User: The target is a bacterial universal stress protein: MFTNDVSYTNILCPVDFSETSRKAFYRAVGYARLFGAKLTILHVREGGPPSSVDDVEEDHNELTRLEEGLVRRLDELEEDGKVSREERDRMFLEIRGGKPWLEILRFATDDAADLIVMGTHGHTGFRHIFMGSQADRVIRRAKCDVLTVKPDNYDPKLDLS

The starting minibinder is: MMTYKEYLKEFQILREAYQEVQRADISDEERLIREARIYDAYNRLFKEMRRALREGRIRPGDQ

Predicted complex (target, then binder):
Amino acid sequence: MFTNDVSYTNILCPVDFSETSRKAFYRAVGYARLFGAKLTILHVREGGPPSSVDDVEEDHNELTRLEEGLVRRLDELEEDGKVSREERDRMFLEIRGGKPWLEILRFATDDAADLIVMGTHGHTGFRHIFMGSQADRVIRRAKCDVLTVKPDNYDPKLDLS
Amino acid sequence: MMTYKEYLKEFQILREAYQEVQRADISDEERLIREARIYDAYNRLFKEMRRALREGRIRPGDQ
Repeated sequence: MFTNDVSYTNILCPVDFSETSRKAFYRAVGYARLFGAKLTILHVREGGPPSSVDDVEEDHNELTRLEEGLVRRLDELEEDGKVSREERDRMFLEIRGGKPWLEILRFATDDAADLIVMGTHGHTGFRHIFMGSQADRVIRRAKCDVLTVKPDNYDPKLDLS
Repeated sequence: MMTYKEYLKEFQILREAYQEVQRADISDEERLIREARIYDAYNRLFKEMRRALREGRIRPGDQ
């Protein structure tokens, strides 16, 4: 590039706990380290507000388990020497309810993210389209750079021969 | 500050509002806007409640 001033200061990484989002997570950690950037891991839960007292408590418990799992994964990076304590202190977790593509865009705007690192394939049993439709909406509407992370055995099903 | 029971009442109000939006005869765009507003209130409230639980200011089942 003509200029070598490419820099990112605030990276957002949406996760849905799929293999592709796991790969995107580690890629985002790598970029946060490379640029000395803040990293926010974002999980968006669908399904609307809970309908009963028991559902509220169940949601709280499930979110606590997810949150603890993500924190443990980040802490393990530090314990394993893959990130420094200073780098770990710039990594944050956010969980919110909503439509994933919309909340990703809203959070990126509100938090002034300058890079989104995300997978293109999701957690669900949909073949290749569920996270793809979310990613497509994010890519087309984001005001910042978006880096899409492909699964290791990705086949685009496009023959250019 | 809000009790656990008061949080639950607010969540019930938000769920009812969400269900009304799902049933409403409105455009997809208007539905998206209304859903987003309900989620904003839900996310703020849930974050407050979870913090209070972690800090021991409230407990499940408390009045």

Advisor: Every structure and outcome here is a computed prediction, with nothing measured in a lab.

User: What does R15H/Y42N do to the starting binder?

Advisor: Predicted binding is stronger, and this mutant becomes the baseline. On helix 1, H15 keeps the arginine's hydrogen bond to the backbone of target P49, drops the one to G47 and adds contact with P50. On helix 2, the smaller N42 touches target P49 but leaves P50. Binder F11, I38 and F46 gain contacts with these prolines, although Y39 loses its bond to target G48. Smaller side chains may let the target loop nestle closer, but neither mutation can be credited alone.

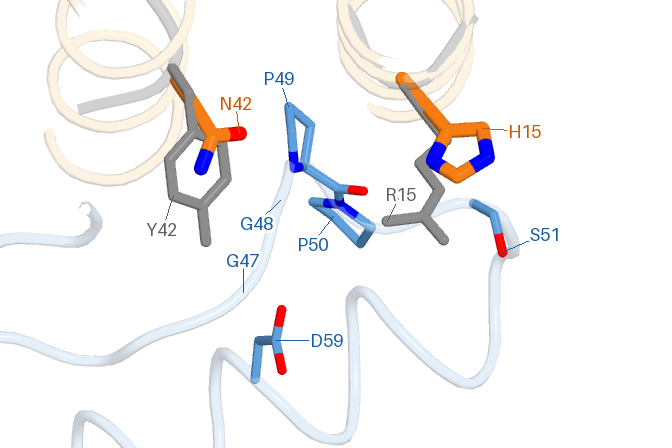
R15H/Y42N beside target P49, P50 and S51, with old side chains gray, new ones orange and target residues blue. Throughout, dashed lines are the polar contacts of just the one model drawn; the discussion ignores those that don't recur across predictions.

User: What about Y39N on that baseline?

Advisor: Predicted affinity is about the same, so Y39 stays. In the baseline, this helix 2 tyrosine hydrogen-bonds to the backbone of target G47 and covers G47, G48, G97 and G98. Asparagine reaches only the latter pair, suggesting that the ring's extra reach adds little.

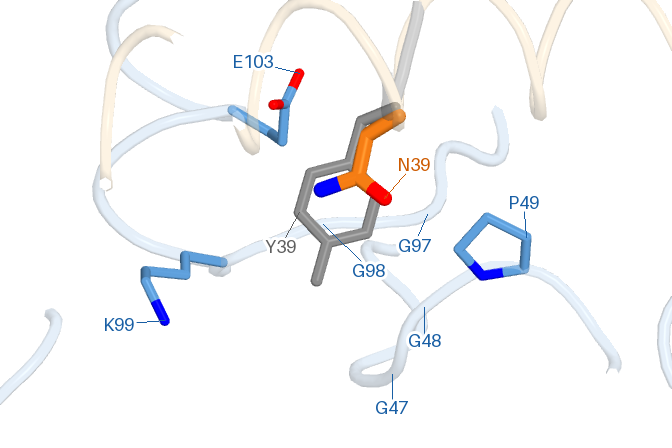
Y39N near target G47, G48, G97 and G98.

User: And Y18H/D40Y?

Advisor: Predicted binding holds level, and neither mutation is kept. H18 retains target P49 but loses G48. Y40 rests against target R106, giving up the aspartate's salt bridge but also removing a negative charge near target E103. Binder A36 gains a backbone hydrogen bond to target R106, and binder Y39 shifts its contacts. Gains and losses may cancel.

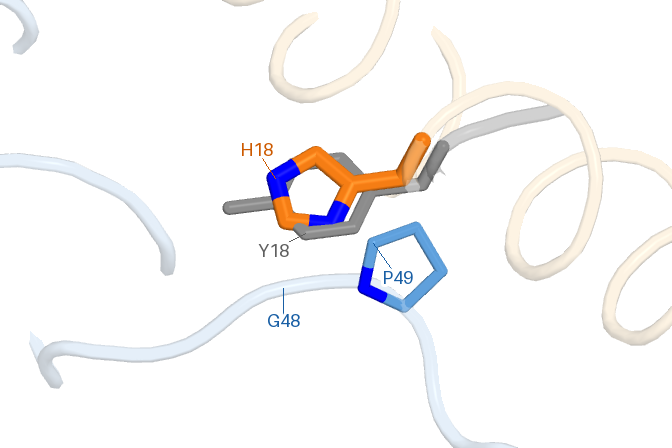
Y18H beside target G48 and P49.

User: How does L32Y/M49T fare?

Advisor: Predicted binding is weaker, so the baseline stands. On helix 2, L32 fits against target K99, W101 and L102, whereas tyrosine meets only W101. Farther along, the short T49 loses methionine's contact with target V56. Hydrogen bonds to target E57 and the H60 backbone also go, while binder E29 gains a salt bridge to target R141. Lost nonpolar packing at either mutated site could be responsible.

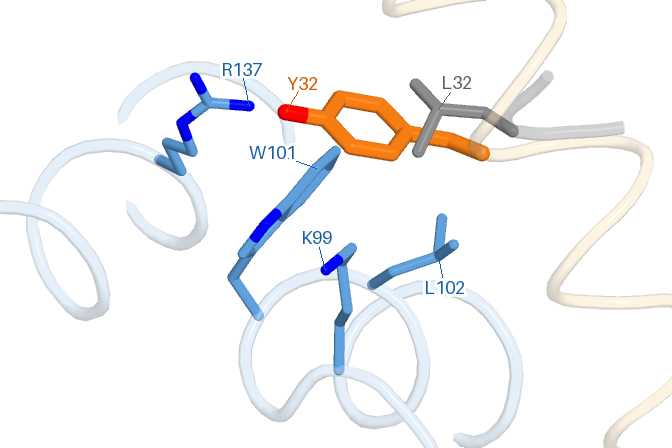
L32Y near target K99, W101 and L102.

User: What happens with Q12Y/L32M/K47N?

Advisor: This mutant has lower predicted affinity and is set aside. M32 keeps only target W101 of the leucine's partners, and N47 loses the lysine's salt bridge to target E94. Binder position 12 merely grazes target P50 and S51 with either side chain, so the other mutations are likelier causes.

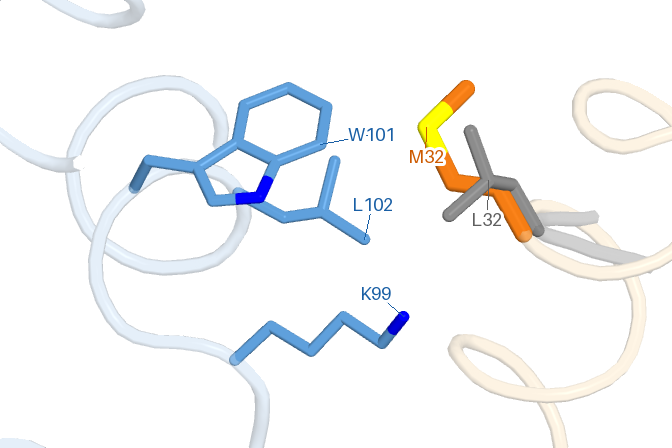
L32M beside target K99, W101 and L102.

User: And E35S/A36V/Y39E, all on helix 2?

Advisor: Predicted affinity is essentially unchanged, and the baseline stays. S35 gives up a salt bridge to target K99, V36 makes firmer contact with target L102 than alanine does, and E39 keeps only target G98. Either the lost contacts matter little or the valine makes up for them.

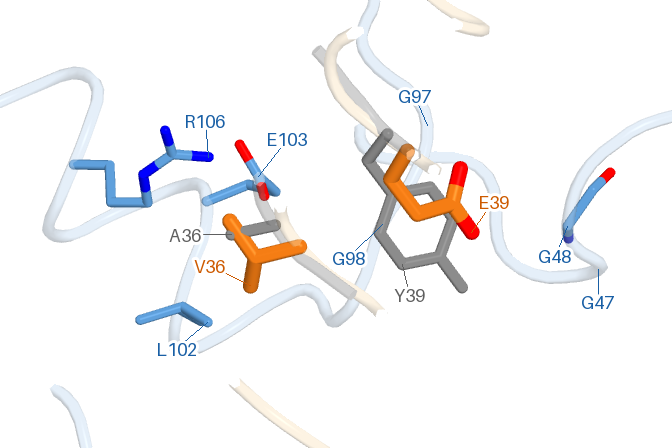
Y39E and A36V near target G98, L102 and R106.

User: What does N43D do?

Advisor: It gives stronger predicted binding and joins the baseline. Both versions of this helix 2 residue lie against target R96 and hydrogen-bond to the G97 backbone, while elsewhere binder Y4 loses a hydrogen bond to target E57. Those contacts don't explain the gain, but attraction between the new negative charge and target R96 is plausible.

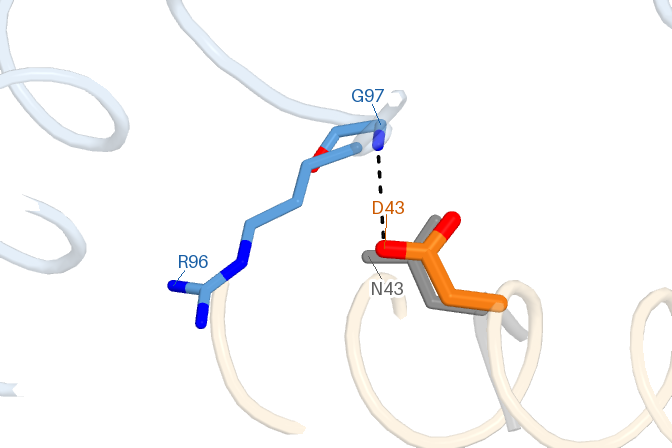
N43D beside target R96 and G97.

User: How about E10Q/E16R?

Advisor: There is no real change in predicted binding, so neither is carried forward. These helix 1 positions make no lasting target contact before or after, which may be why their charge matters so little.

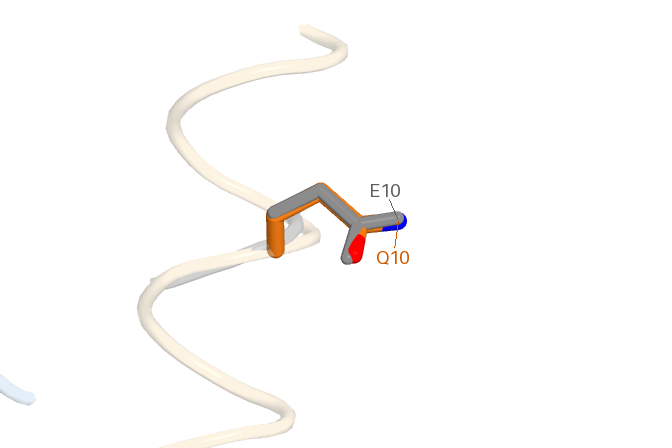
E10Q, with no target residue close enough to draw.

User: And P60I, in the binder's tail loop?

Advisor: Predicted affinity stays about level, and the baseline keeps P60. The proline has no consistent partner, while isoleucine leans on target E57. That contact alone appears to add little.

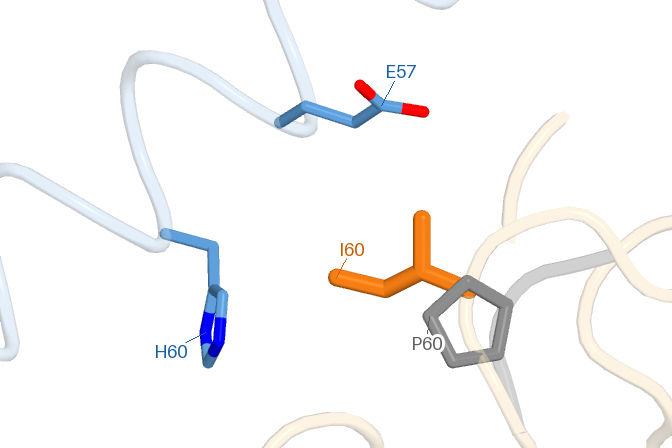
P60I near target E57 and H60.

User: What comes of L8R/Y39F?

Advisor: Predicted binding is weaker, and the pair is dropped. On helix 1, L8 touches target V53 and V56, while arginine keeps only V56. F39 lacks the hydroxyl for bonding to target G47 and trades G48 for P50. Nearby contacts rearrange, with binder H15 moving its hydrogen bond from target P49 to P50. A charge beside the valines may be unfavorable, but the rearrangement could also contribute.

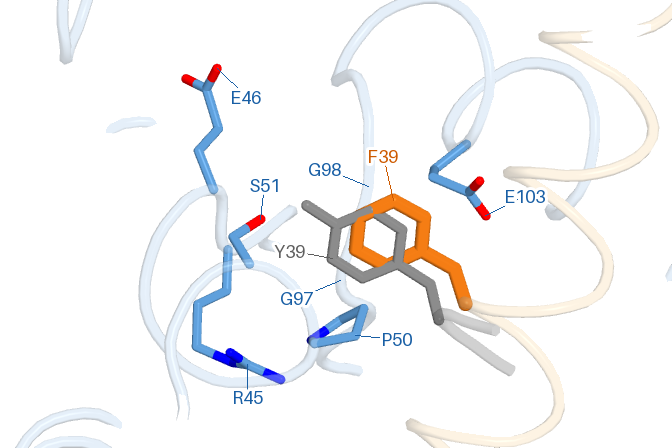
Y39F near target P50, G97 and G98.

User: What about L14F/H15V?

Advisor: Predicted affinity is far lower, so both are discarded. F14 loses the leucine's contact with target P49. V15 has no side-chain hydrogen-bond donor and retains only target S51, leaving P49 and P50. Binder F11 and I38 also come away from those prolines, suggesting that together the mutations loosen the grip on the whole loop.

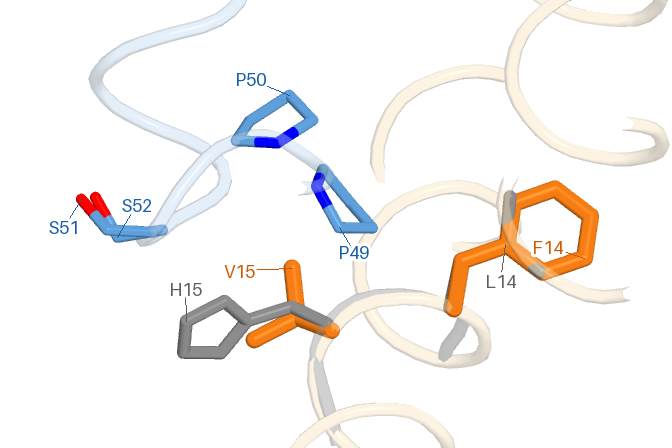
H15V and L14F beside target P49, P50 and S51.

User: And D43L/K47R?

Advisor: Predicted binding is much weaker, and the baseline stands. The mutant cannot be placed reliably on the target, so its contacts are unknown. In the baseline, D43 engages target R96 and G97, and K47 pairs with target E94. Arginine preserves its site's charge, while leucine removes both charge and hydrogen bonding, making D43L the likelier cause.

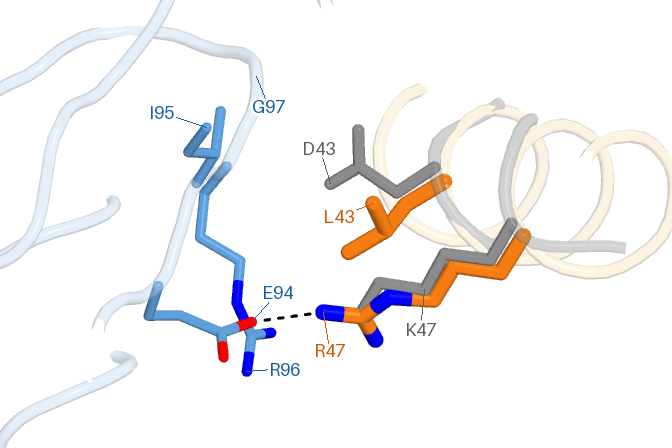
K47R and D43L near target E94, R96 and G97.

User: How does L8I/N42D/D43P do?

Advisor: Its predicted affinity is far lower, and it is not kept. No dependable binding arrangement emerges. The original residues touch target V53 and V56, P49, and R96 and G97, respectively. Proline could distort helix 2 while removing the aspartate's interactions, and D42 would put a charge beside target P49, but the effects cannot be separated.

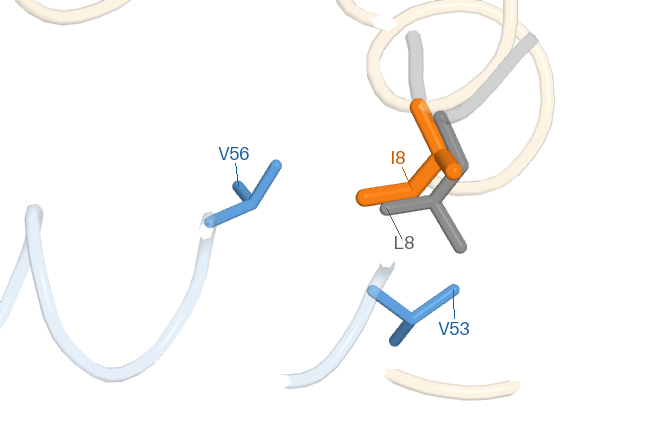
L8I beside target V53 and V56.

User: What about Y39S?

Advisor: Predicted binding is comparable, so the tyrosine remains. Serine loses the bond to target G47 and only brushes G97 and G98, while binder Y4 regains its bond to target E57. As with Y39N, the ring seems dispensable despite its broad footprint.

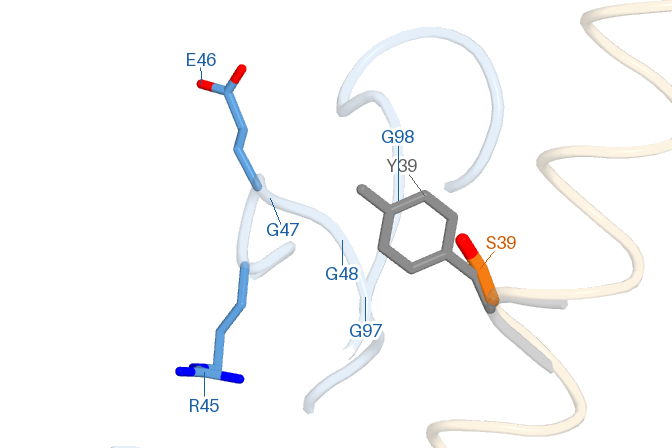
Y39S near target G47, G48, G97 and G98.

User: And F11A/Y18D/I38A?

Advisor: Predicted binding is far weaker, leaving the baseline in place. F11 normally touches target P50 and V56, Y18 covers target G48 and P49, and I38 meets target P49. The mutant's position is too uncertain to assign contacts. Alanines and a charged aspartate probably strip away much of the nonpolar cradle around the prolines.

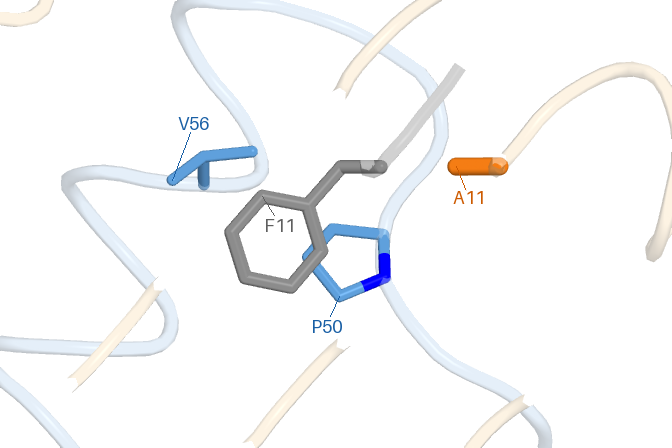
F11A beside target P50 and V56.

User: What does D40A/D43L do?

Advisor: It leaves predicted affinity much lower and is rejected. There is no trustworthy placement, but alanine cannot make D40's salt bridge to target R106, nor leucine D43's hydrogen bond to target G97. Since losing D40 is tolerated in Y18H/D40Y, and both mutants containing D43L fall steeply, suspicion rests mainly on position 43.

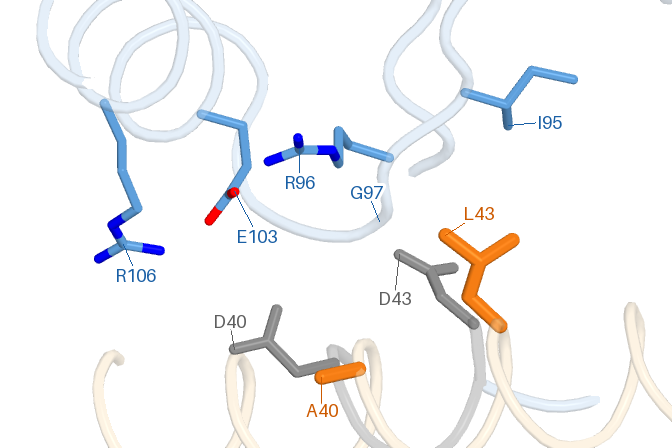
D43L and D40A near target R96, G97, E103 and R106.

User: How about L32I/D43N?

Advisor: Predicted binding is weaker, so L32 and D43 stay. I32 retains target W101 and L102 but loses K99. N43 keeps the aspartate's contacts with target R96 and G97, without its charge. Undoing the favorable N43D could account for the drop, so the isoleucine's own effect is unclear.

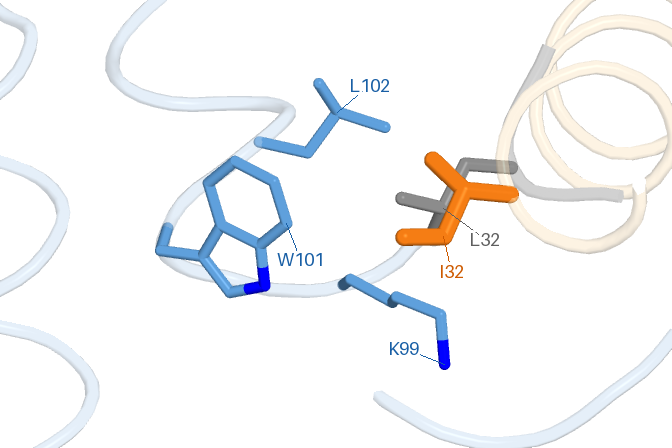
L32I beside target K99, W101 and L102.

User: And Y4F/A24L/P60I?

Advisor: Predicted affinity is higher, and all three enter the baseline. Y4 only skims target V56 and E57, whereas F4 settles onto V53 and V56, a nonpolar patch suited to a ring without a hydroxyl. I60 reaches target E57 and H60, which the proline does not, and loop position 24 has no stable contact either way. Binder Q12 gains a hydrogen bond to the target S51 backbone, and binder L8 trades target V56 for S52. Because P60I alone is neutral, Y4F is a plausible driver, though it is not isolated.

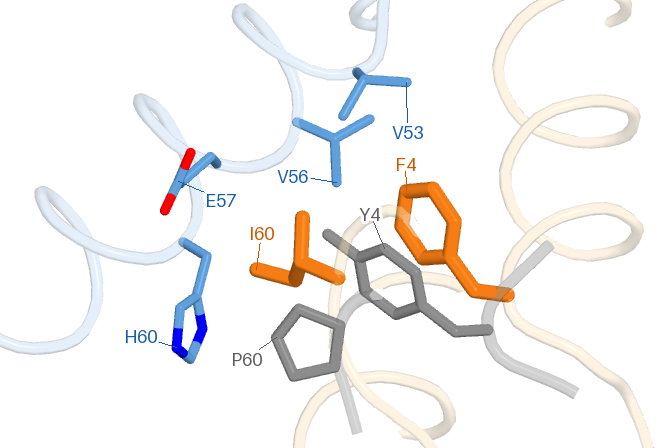
Y4F and P60I near target V53, V56, E57 and H60.

User: What happens with N42M?

Advisor: Predicted binding is much the same, so N42 stays. Both side chains touch target P49, while binder H15 loses contact with target P50. The more hydrophobic methionine brings no evident benefit.

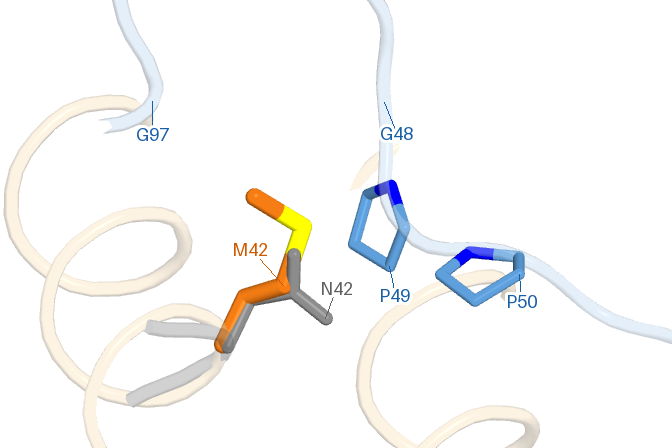
N42M beside target P49 and P50.

User: Which design is best overall?

Advisor: The one carrying Y4F/R15H/A24L/Y42N/N43D/P60I, which has a confidently modelled interface and far stronger predicted binding than the start: MMTFKEYLKEFQILHEAYQEVQRLDISDEERLIREARIYDANDRLFKEMRRALREGRIRIGDQ

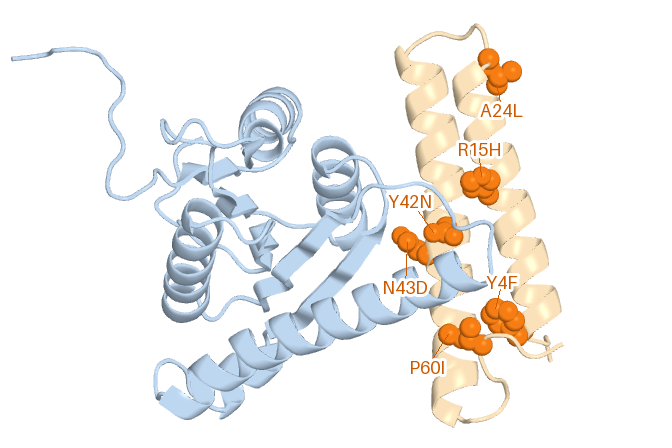
The final complex, with the target pale blue, the binder pale orange and side chains that differ from the start as orange spheres.

User: What does this target want from a binder?

Advisor: The predictions favor a cradle around target P49 and P50, built from nonpolar or aromatic binder residues F11, L14, Y18, I38 and F46, with H15 hydrogen-bonding to the loop's backbone. They also favor aspartate at binder position 43, beside target R96 and G97, the only gain traced to a single mutation.

Hydrophobic binder residues F4, L8 and M49 suit target V53 and V56, and leucine at 32 gives the fullest contact with target K99, W101 and L102, though this evidence comes from combined mutations. Binder R50 bonds to target H60, T64 and E67, but its importance is untested. Binder position 39 accepts smaller polar residues, and 42 takes asparagine or methionine.

The predictions argue against leucine or proline at binder position 43, hollowing out the cradle, and pairing a bulkier 14 with a nonpolar 15. More tentatively, they disfavor a charge at 8, replacing L32 and shortening M49.